The target is a SWIM-type domain-containing protein from Coccinellidae.

Target sequence: MNETFSFVMPLAFECLREAVQYYRIHQKFTEDHLDSLFDFYGNIFEGAIELLENYKITQYQTEDGLSKVYKVGNKKEQYTVYENINFCYCPVFRYQVLELHNCLTCKHILAVTVADAMGIVIKEIVTPSQMVEFLNGQLNHIIE

Starting minibinder sequence: MSERERRELARELDEVYERAVAAIEADPNSKSARVLRRMYERMARAFDEGNYSLAALYLRLLPR

Co-folded model of the target and the binder:
């Protein structure tokens, strides 16, 4: 099970990257993309789609564009997703991805990836000081 | 969602159903049959539950 997981993970992320790149250009997925995303991610992909409808995804970036972080959720329950990093503090990622290796990623990371390609993230510019607070997690830890 | 938008969504859902049936009849093991069946099931469930925004989101993702 863990050995199979290690072979599948790079392919699944390559598939996702190619699908979202195609979406950025063509504003749709192909049937092949959807078939592969459902095959690799299953219920996580479905959960990401539902998340896109139910919650706002906000991208915070510095004015120079060099640092970006995403916030997913609402004021009561919000998770931080970093650009190009497969990590989330949510229980599914901690338990099902990192500990048990039952899932490749969580719905928050997948939702950010798809939302960014769809152009539906809310973008906000922040100061370097505010960005440092996001990266240190101090403000979000207190609020969360 | 307006009454007009809901009726248009219902028509589009019926069109996806017809595409799914046609794909299944042509080859039930094809990628098209798998994708359309799964997408329709999710759209129809969302629509029946009154979550028209979610049904529309699934429709937006679906290739033509």

All structures and changes in binding described here are computed predictions, not measurements.

Could S53E+L54R boost the binder's affinity for the target?

Prediction: No, it likely reduces binding. In helix 3 of the binder, S53 rests against target E53, and L54 against target I49, E50 and E53. The mutant cannot be placed reliably on the target, so its contacts are unknown. Charge repulsion or the loss of a nonpolar contact could contribute, but the two mutations are not separated here. The starting design remains the parent sequence.

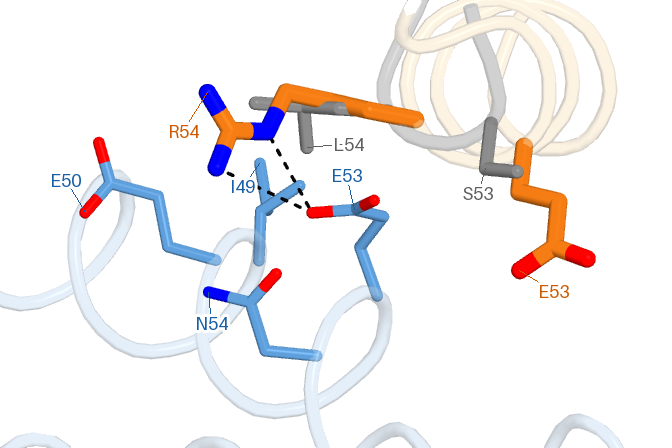
S53E+L54R near target I49, E50, E53 and N54, with old side chains in gray, new ones in orange and target residues in blue. Here and below, any dashes link polar atoms that lie close in one sampled model; the description keeps to bonds found in a majority of the models.

What does L62Y do to binding?

Prediction: Nothing notable; binding is expected to hold steady. Binder L62, late in helix 3, only grazes target L34, and tyrosine likewise only brushes target K28 and F29. Binder R38 gains a salt bridge to target E46, without evident benefit. The mutation is not kept.

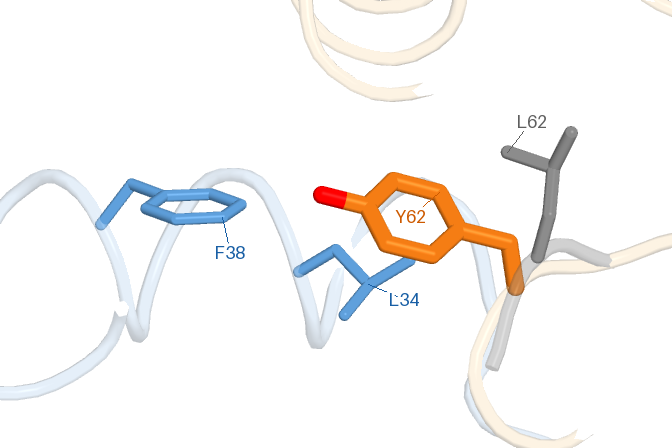
L62Y with target L34 and F38.

Could S53Q cost the binder some of its grip on the target?

Prediction: Yes, the modelled grip loosens. The binder's small serine sits against target E53, whereas the glutamine mutant has no dependable binding arrangement. Glutamine is neutral, so charge repulsion cannot be the explanation. Both mutants with a longer side chain here fare worse, which suggests limited room. S53 stays.

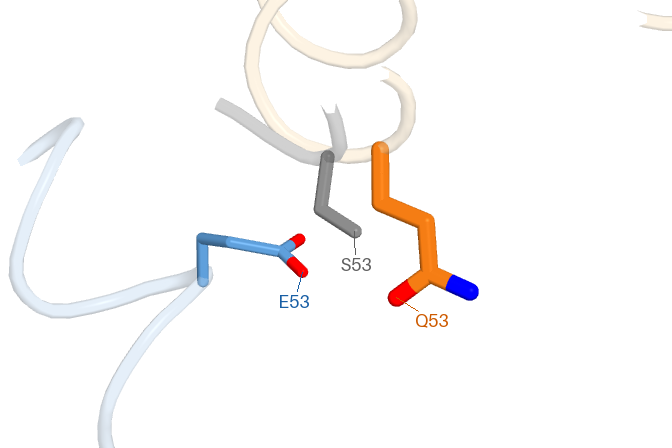
Binder mutation S53Q with target E53.

Does L54M weaken or strengthen the binder's association with the target?

Prediction: It likely weakens it. Binder L54 lies against target I49, E50 and E53, but with methionine the binder's placement becomes uncertain. Both residues are nonpolar, so leucine's branched shape may fit this patch better than a flexible, unbranched chain. L54 stays.

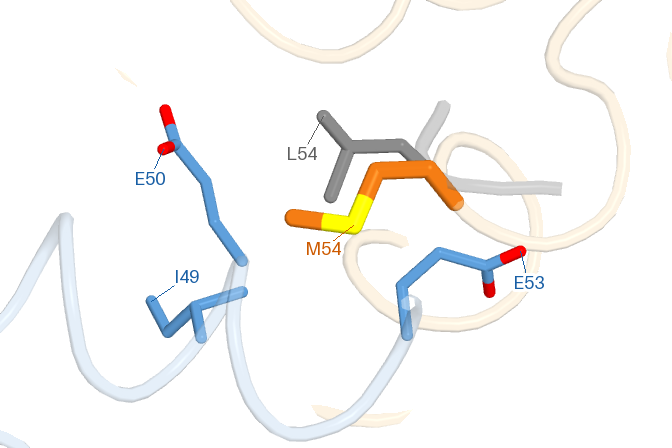
L54M with target I49, E50 and E53.

Is the Y58W mutant a weaker or stronger partner for the target?

Prediction: Far stronger, as modelled. In helix 3, binder Y58 touches target I49, while tryptophan reaches target F38, F45 and E46 as well. Its larger ring system plausibly covers more of this largely nonpolar patch. Binder R42 also settles against target F38, and binder R60 gains a hydrogen bond to target Y23. Y58W enters the parent sequence.

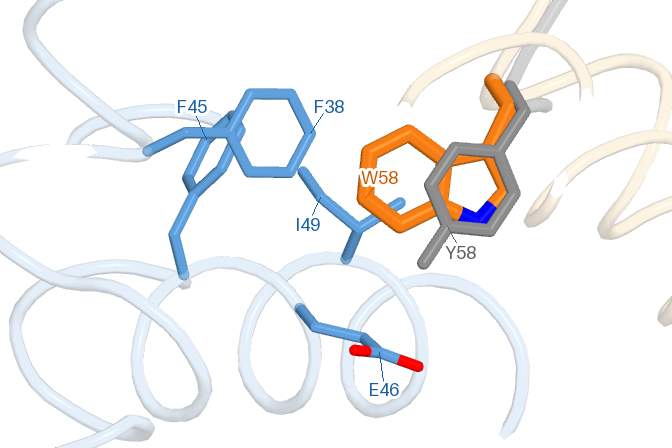
Y58W with target F38, F45, E46 and I49.

How does the R19Y mutant compare with the parent sequence in affinity for the target?

Prediction: Its computed affinity falls short. Binder R19, in helix 1, only skims target E31, and tyrosine finds no lasting contact. Elsewhere, binder L57 loses touch with target L52 and M118, and binder R60 loses its hydrogen bond to target Y23. Removing a positive charge near an acidic surface may shift how the binder sits. R19 stays.

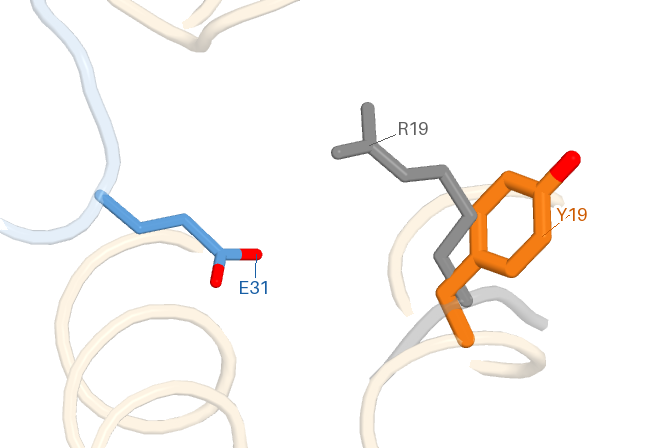
R19Y with target E31.

Could L57I boost the binder's affinity for the target?

Prediction: Yes, it likely boosts binding. Binder L57, in helix 3, touches target I49, L52, E53 and M118, while isoleucine keeps only L52 and E53. Binder N51 gains a hydrogen bond to target E53, and binder R60 now bonds to target Y23 through its backbone instead of its side chain. Isoleucine branches closer to the backbone and may let its neighbours seat better. L57I is carried forward.

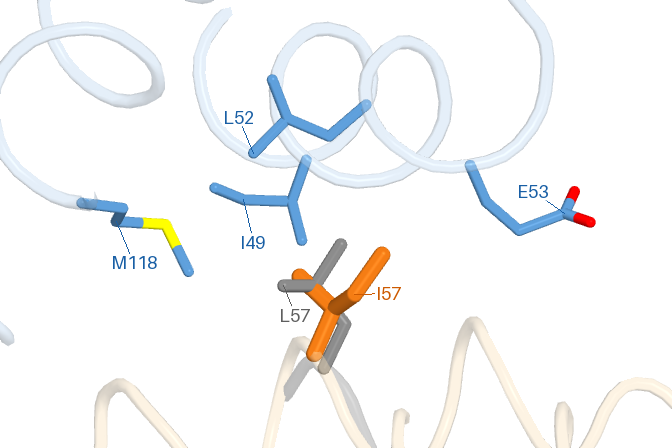
L57I with target I49, L52, E53 and M118.

What does R60N+L62W do to binding?

Prediction: It weakens the modelled binding. In helix 3, binder R60 lies against target M118 and hydrogen-bonds to its backbone, besides bonding to target Y23. The shorter asparagine merely brushes target Y23 and Q27. Binder position 62 stays marginal, with tryptophan grazing target K28. The binder's tail gains contacts with target K28, E31 and L34, while binder V35 loses target E31. Losing the arginine's bonds is a plausible cause, though neither mutation is tested alone. Neither is kept.

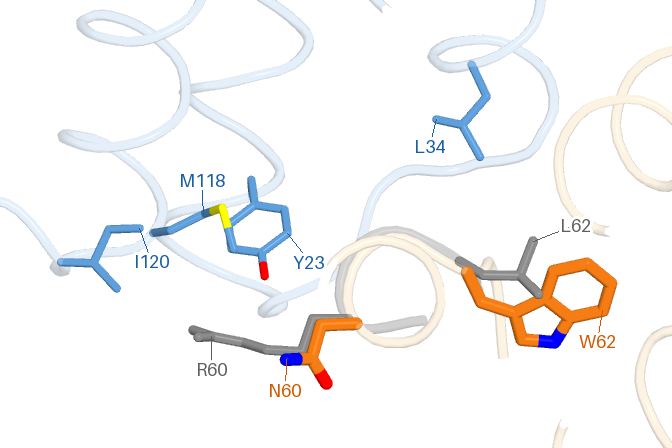
R60N+L62W with target Y23, L34, M118 and I120.

Could R42M cost the binder some of its grip on the target?

Prediction: No, the expected grip stays about as before. Binder R42, in helix 2, touches target F38 and forms a salt bridge with target E46. Methionine keeps only the packing against E46, suggesting that the bridge is dispensable. The parent sequence is unchanged.

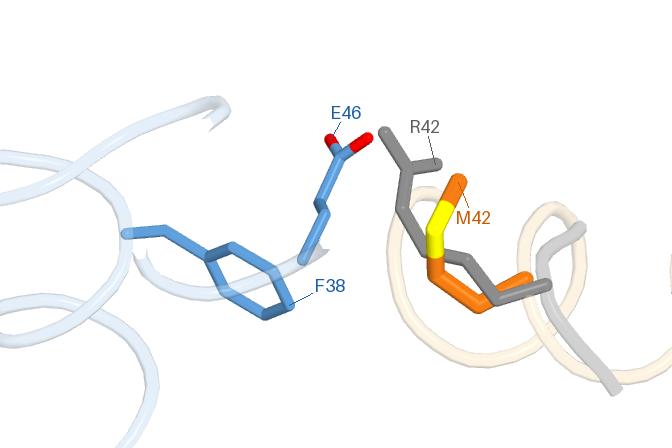
R42M with target F38 and E46.

Does L61M weaken or strengthen the binder's association with the target?

Prediction: It likely does neither. At this helix 3 position, both residues nestle against target F29, I49 and M118 and share a backbone-to-backbone hydrogen bond with F29. Either nonpolar chain seems to suit the site, although the hydrogen bonds from binder N51 to target E53 and from binder R60 to target Y23 drop out. L61 stays.

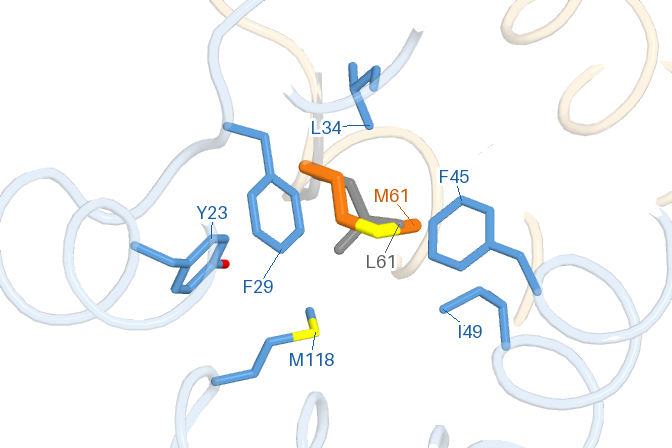
L61M with target Y23, F29, L34, F45, I49 and M118.

Is the R42L mutant a weaker or stronger partner for the target?

Prediction: Apparently neither, as modelled. Leucine keeps the arginine's packing against target F38 and E46 but cannot form its salt bridge. Binder L61 gains contact with target Y23 and binder P63 with target F29, while binder K31 stops packing against target D32. As with methionine, the charge appears optional. The mutation is not kept.

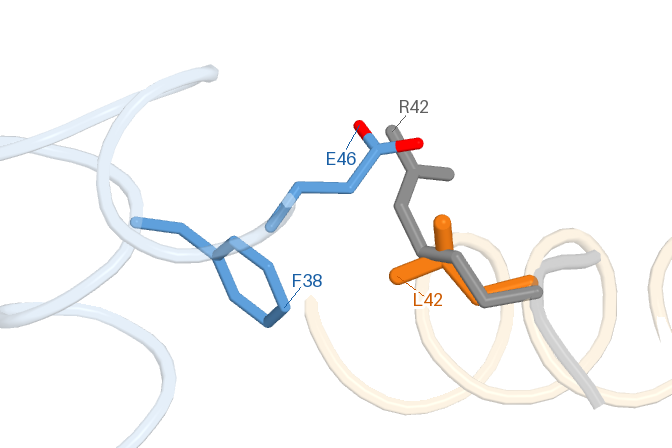
R42L with target F38 and E46.

How does the N51R mutant compare with the parent sequence in affinity for the target?

Prediction: It is expected to outperform the parent sequence. Binder N51, in the loop before helix 3, touches and hydrogen-bonds to target E53. Arginine keeps the contact and makes a salt bridge instead, while binder I57 loses touch with E53. A positive charge plausibly suits this acidic part of the target. N51R is carried forward.

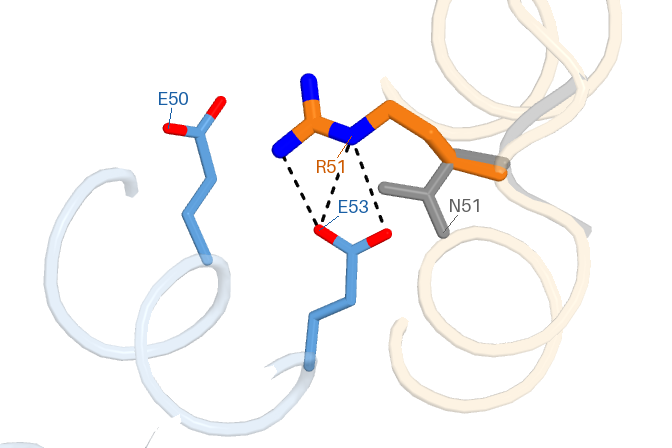
N51R with target E50 and E53.

Could K31V+P63G boost the binder's affinity for the target?

Prediction: Yes, it likely boosts binding. In helix 2, binder K31 touches target D32 and D35 and forms a salt bridge with D32; valine gives up the bridge and rests against target E31 and D35. In the binder's tail, P63 touches target T30, whereas the more flexible glycine only skims target Q27 and K28. Binder R19 gains a salt bridge to target E31, and binder L62 now sits against target L34. The gain may come from this resettling, but neither mutation can be credited alone. Both enter the parent sequence.

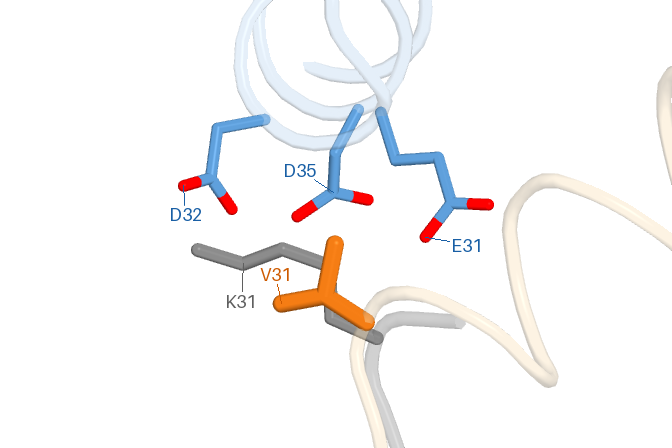
Binder mutation K31V with target E31, D32 and D35.

What does W58Y do to binding?

Prediction: Nothing notable; computed binding holds steady. Restoring tyrosine gives up contact with target F38 and E46, leaving I49, and binder R42 also loses target F38. Meanwhile, binder V31 gains target D32 and binder L36 gains target E31. Tryptophan's large earlier benefit thus seems to depend on context, perhaps because the mutations adopted since also support the interface. W58 stays.

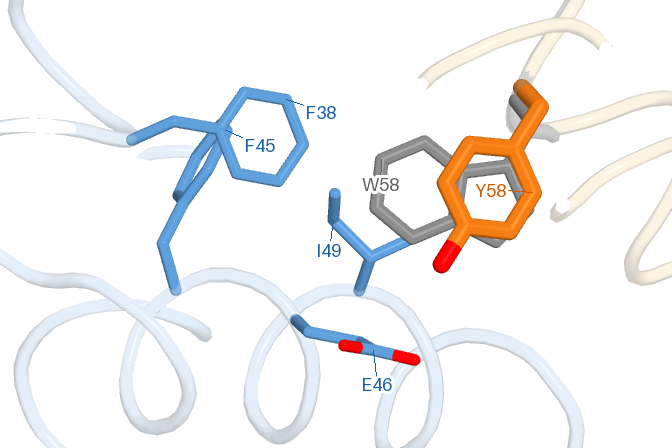
W58Y with target F38, F45, E46 and I49.

Could R45N cost the binder some of its grip on the target?

Prediction: No, the modelled grip stays much the same. Binder R45, in helix 2, forms a salt bridge with target E46, while asparagine makes no persistent contact. Binder R42 also loses touch with target F38. The lost bridge may matter little because R42 can pair with the same glutamate. R45 stays.

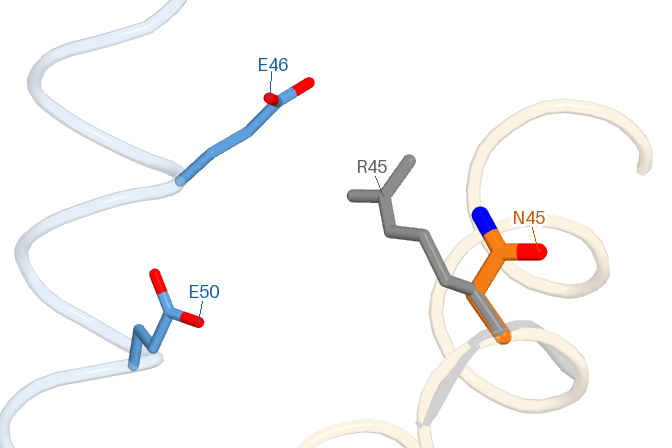
R45N with target E46 and E50.

Does R51N weaken or strengthen the binder's association with the target?

Prediction: It likely does neither. The restored asparagine still touches target E53, without the salt bridge, and binder I57 regains its contact with E53. The contacts do not explain why arginine helps earlier yet is replaceable now. R51 stays.

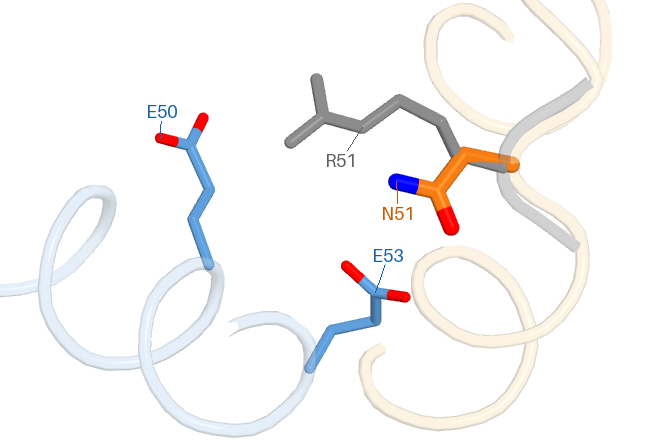
R51N with target E50 and E53.

Is the R38M mutant a weaker or stronger partner for the target?

Prediction: Apparently neither, as computed. Binder R38, in helix 2, leans on target F38, and methionine does the same. The contact probably relies on the nonpolar stretch of the side chain more than on its charged tip. The parent sequence is unchanged.

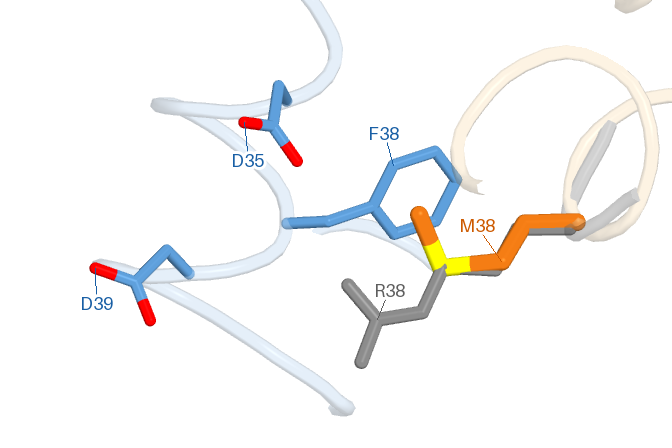
Binder mutation R38M with target D35, F38 and D39.

How does the R51G mutant compare with the parent sequence in affinity for the target?

Prediction: Its expected affinity falls far short. Binder R51 touches target E53 and forms a salt bridge with it. Glycine holds no steady contact, and the binder sits differently on the target. Since asparagine is tolerated, lost charge alone is an unlikely cause; having no side chain may remove needed packing or make the loop too flexible. R51 stays.

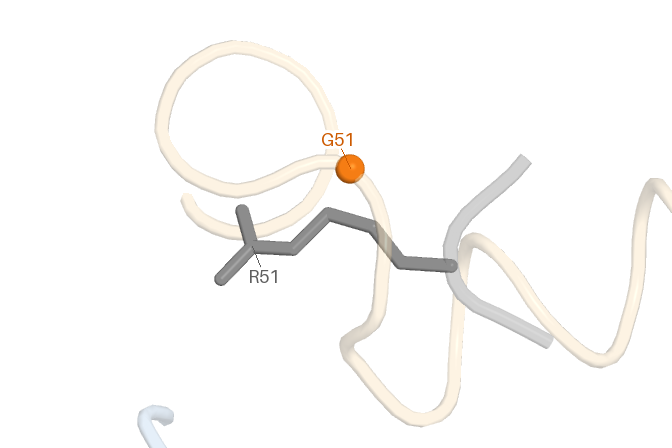
R51G, with the parent binder superimposed on the mutant's pose and no target residue near enough to draw.

The best design overall carries K31V+N51R+L57I+Y58W+P63G. It is predicted to bind far better than the starting design, with a confidently modelled interface.

Final sequence: MSERERRELARELDEVYERAVAAIEADPNSVSARVLRRMYERMARAFDEGRYSLAAIWLRLLGR

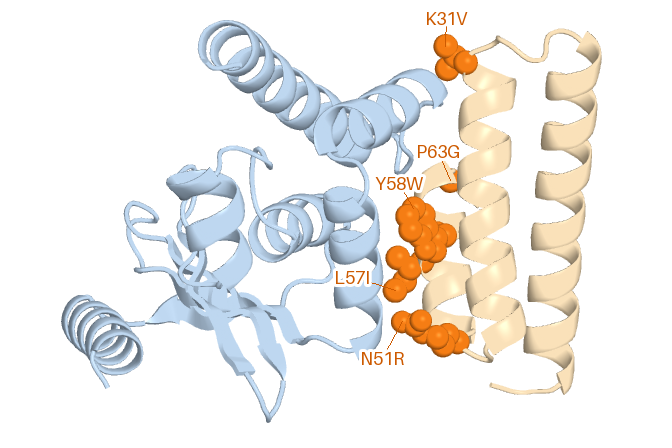
The whole final complex, with the target in pale blue, the binder in pale orange and the side chains that differ from the start as orange spheres.

The predictions favor a binder whose helix 3 lays nonpolar side chains across target F29, F38, I49, L52 and M118. On the binder, that means leucine at 54, isoleucine at 57, leucine or methionine at 61, and an aromatic ring at 58. Tryptophan there gives a large predicted gain in the starting design, though tyrosine does about as well once the other mutations are present. Binder R60 and the backbone of L61 add hydrogen bonds beside this patch.

Along helix 2, binder V35 and M39 cover target L34 and F38, while S32 and R34 bond to target E31 and D35. The predictions favor binder V31 and G63 as a pair, arginine at 19, and a side chain at 51 that reaches target E53, whether arginine or, in the final context, asparagine. Not every charge appears necessary: binder R38, R42 and R45 each accept an uncharged replacement when changed singly.

The predictions argue against glycine at binder position 51 most strongly, and also against longer side chains at 53, replacing L54, tyrosine at 19, and the R60N+L62W pair.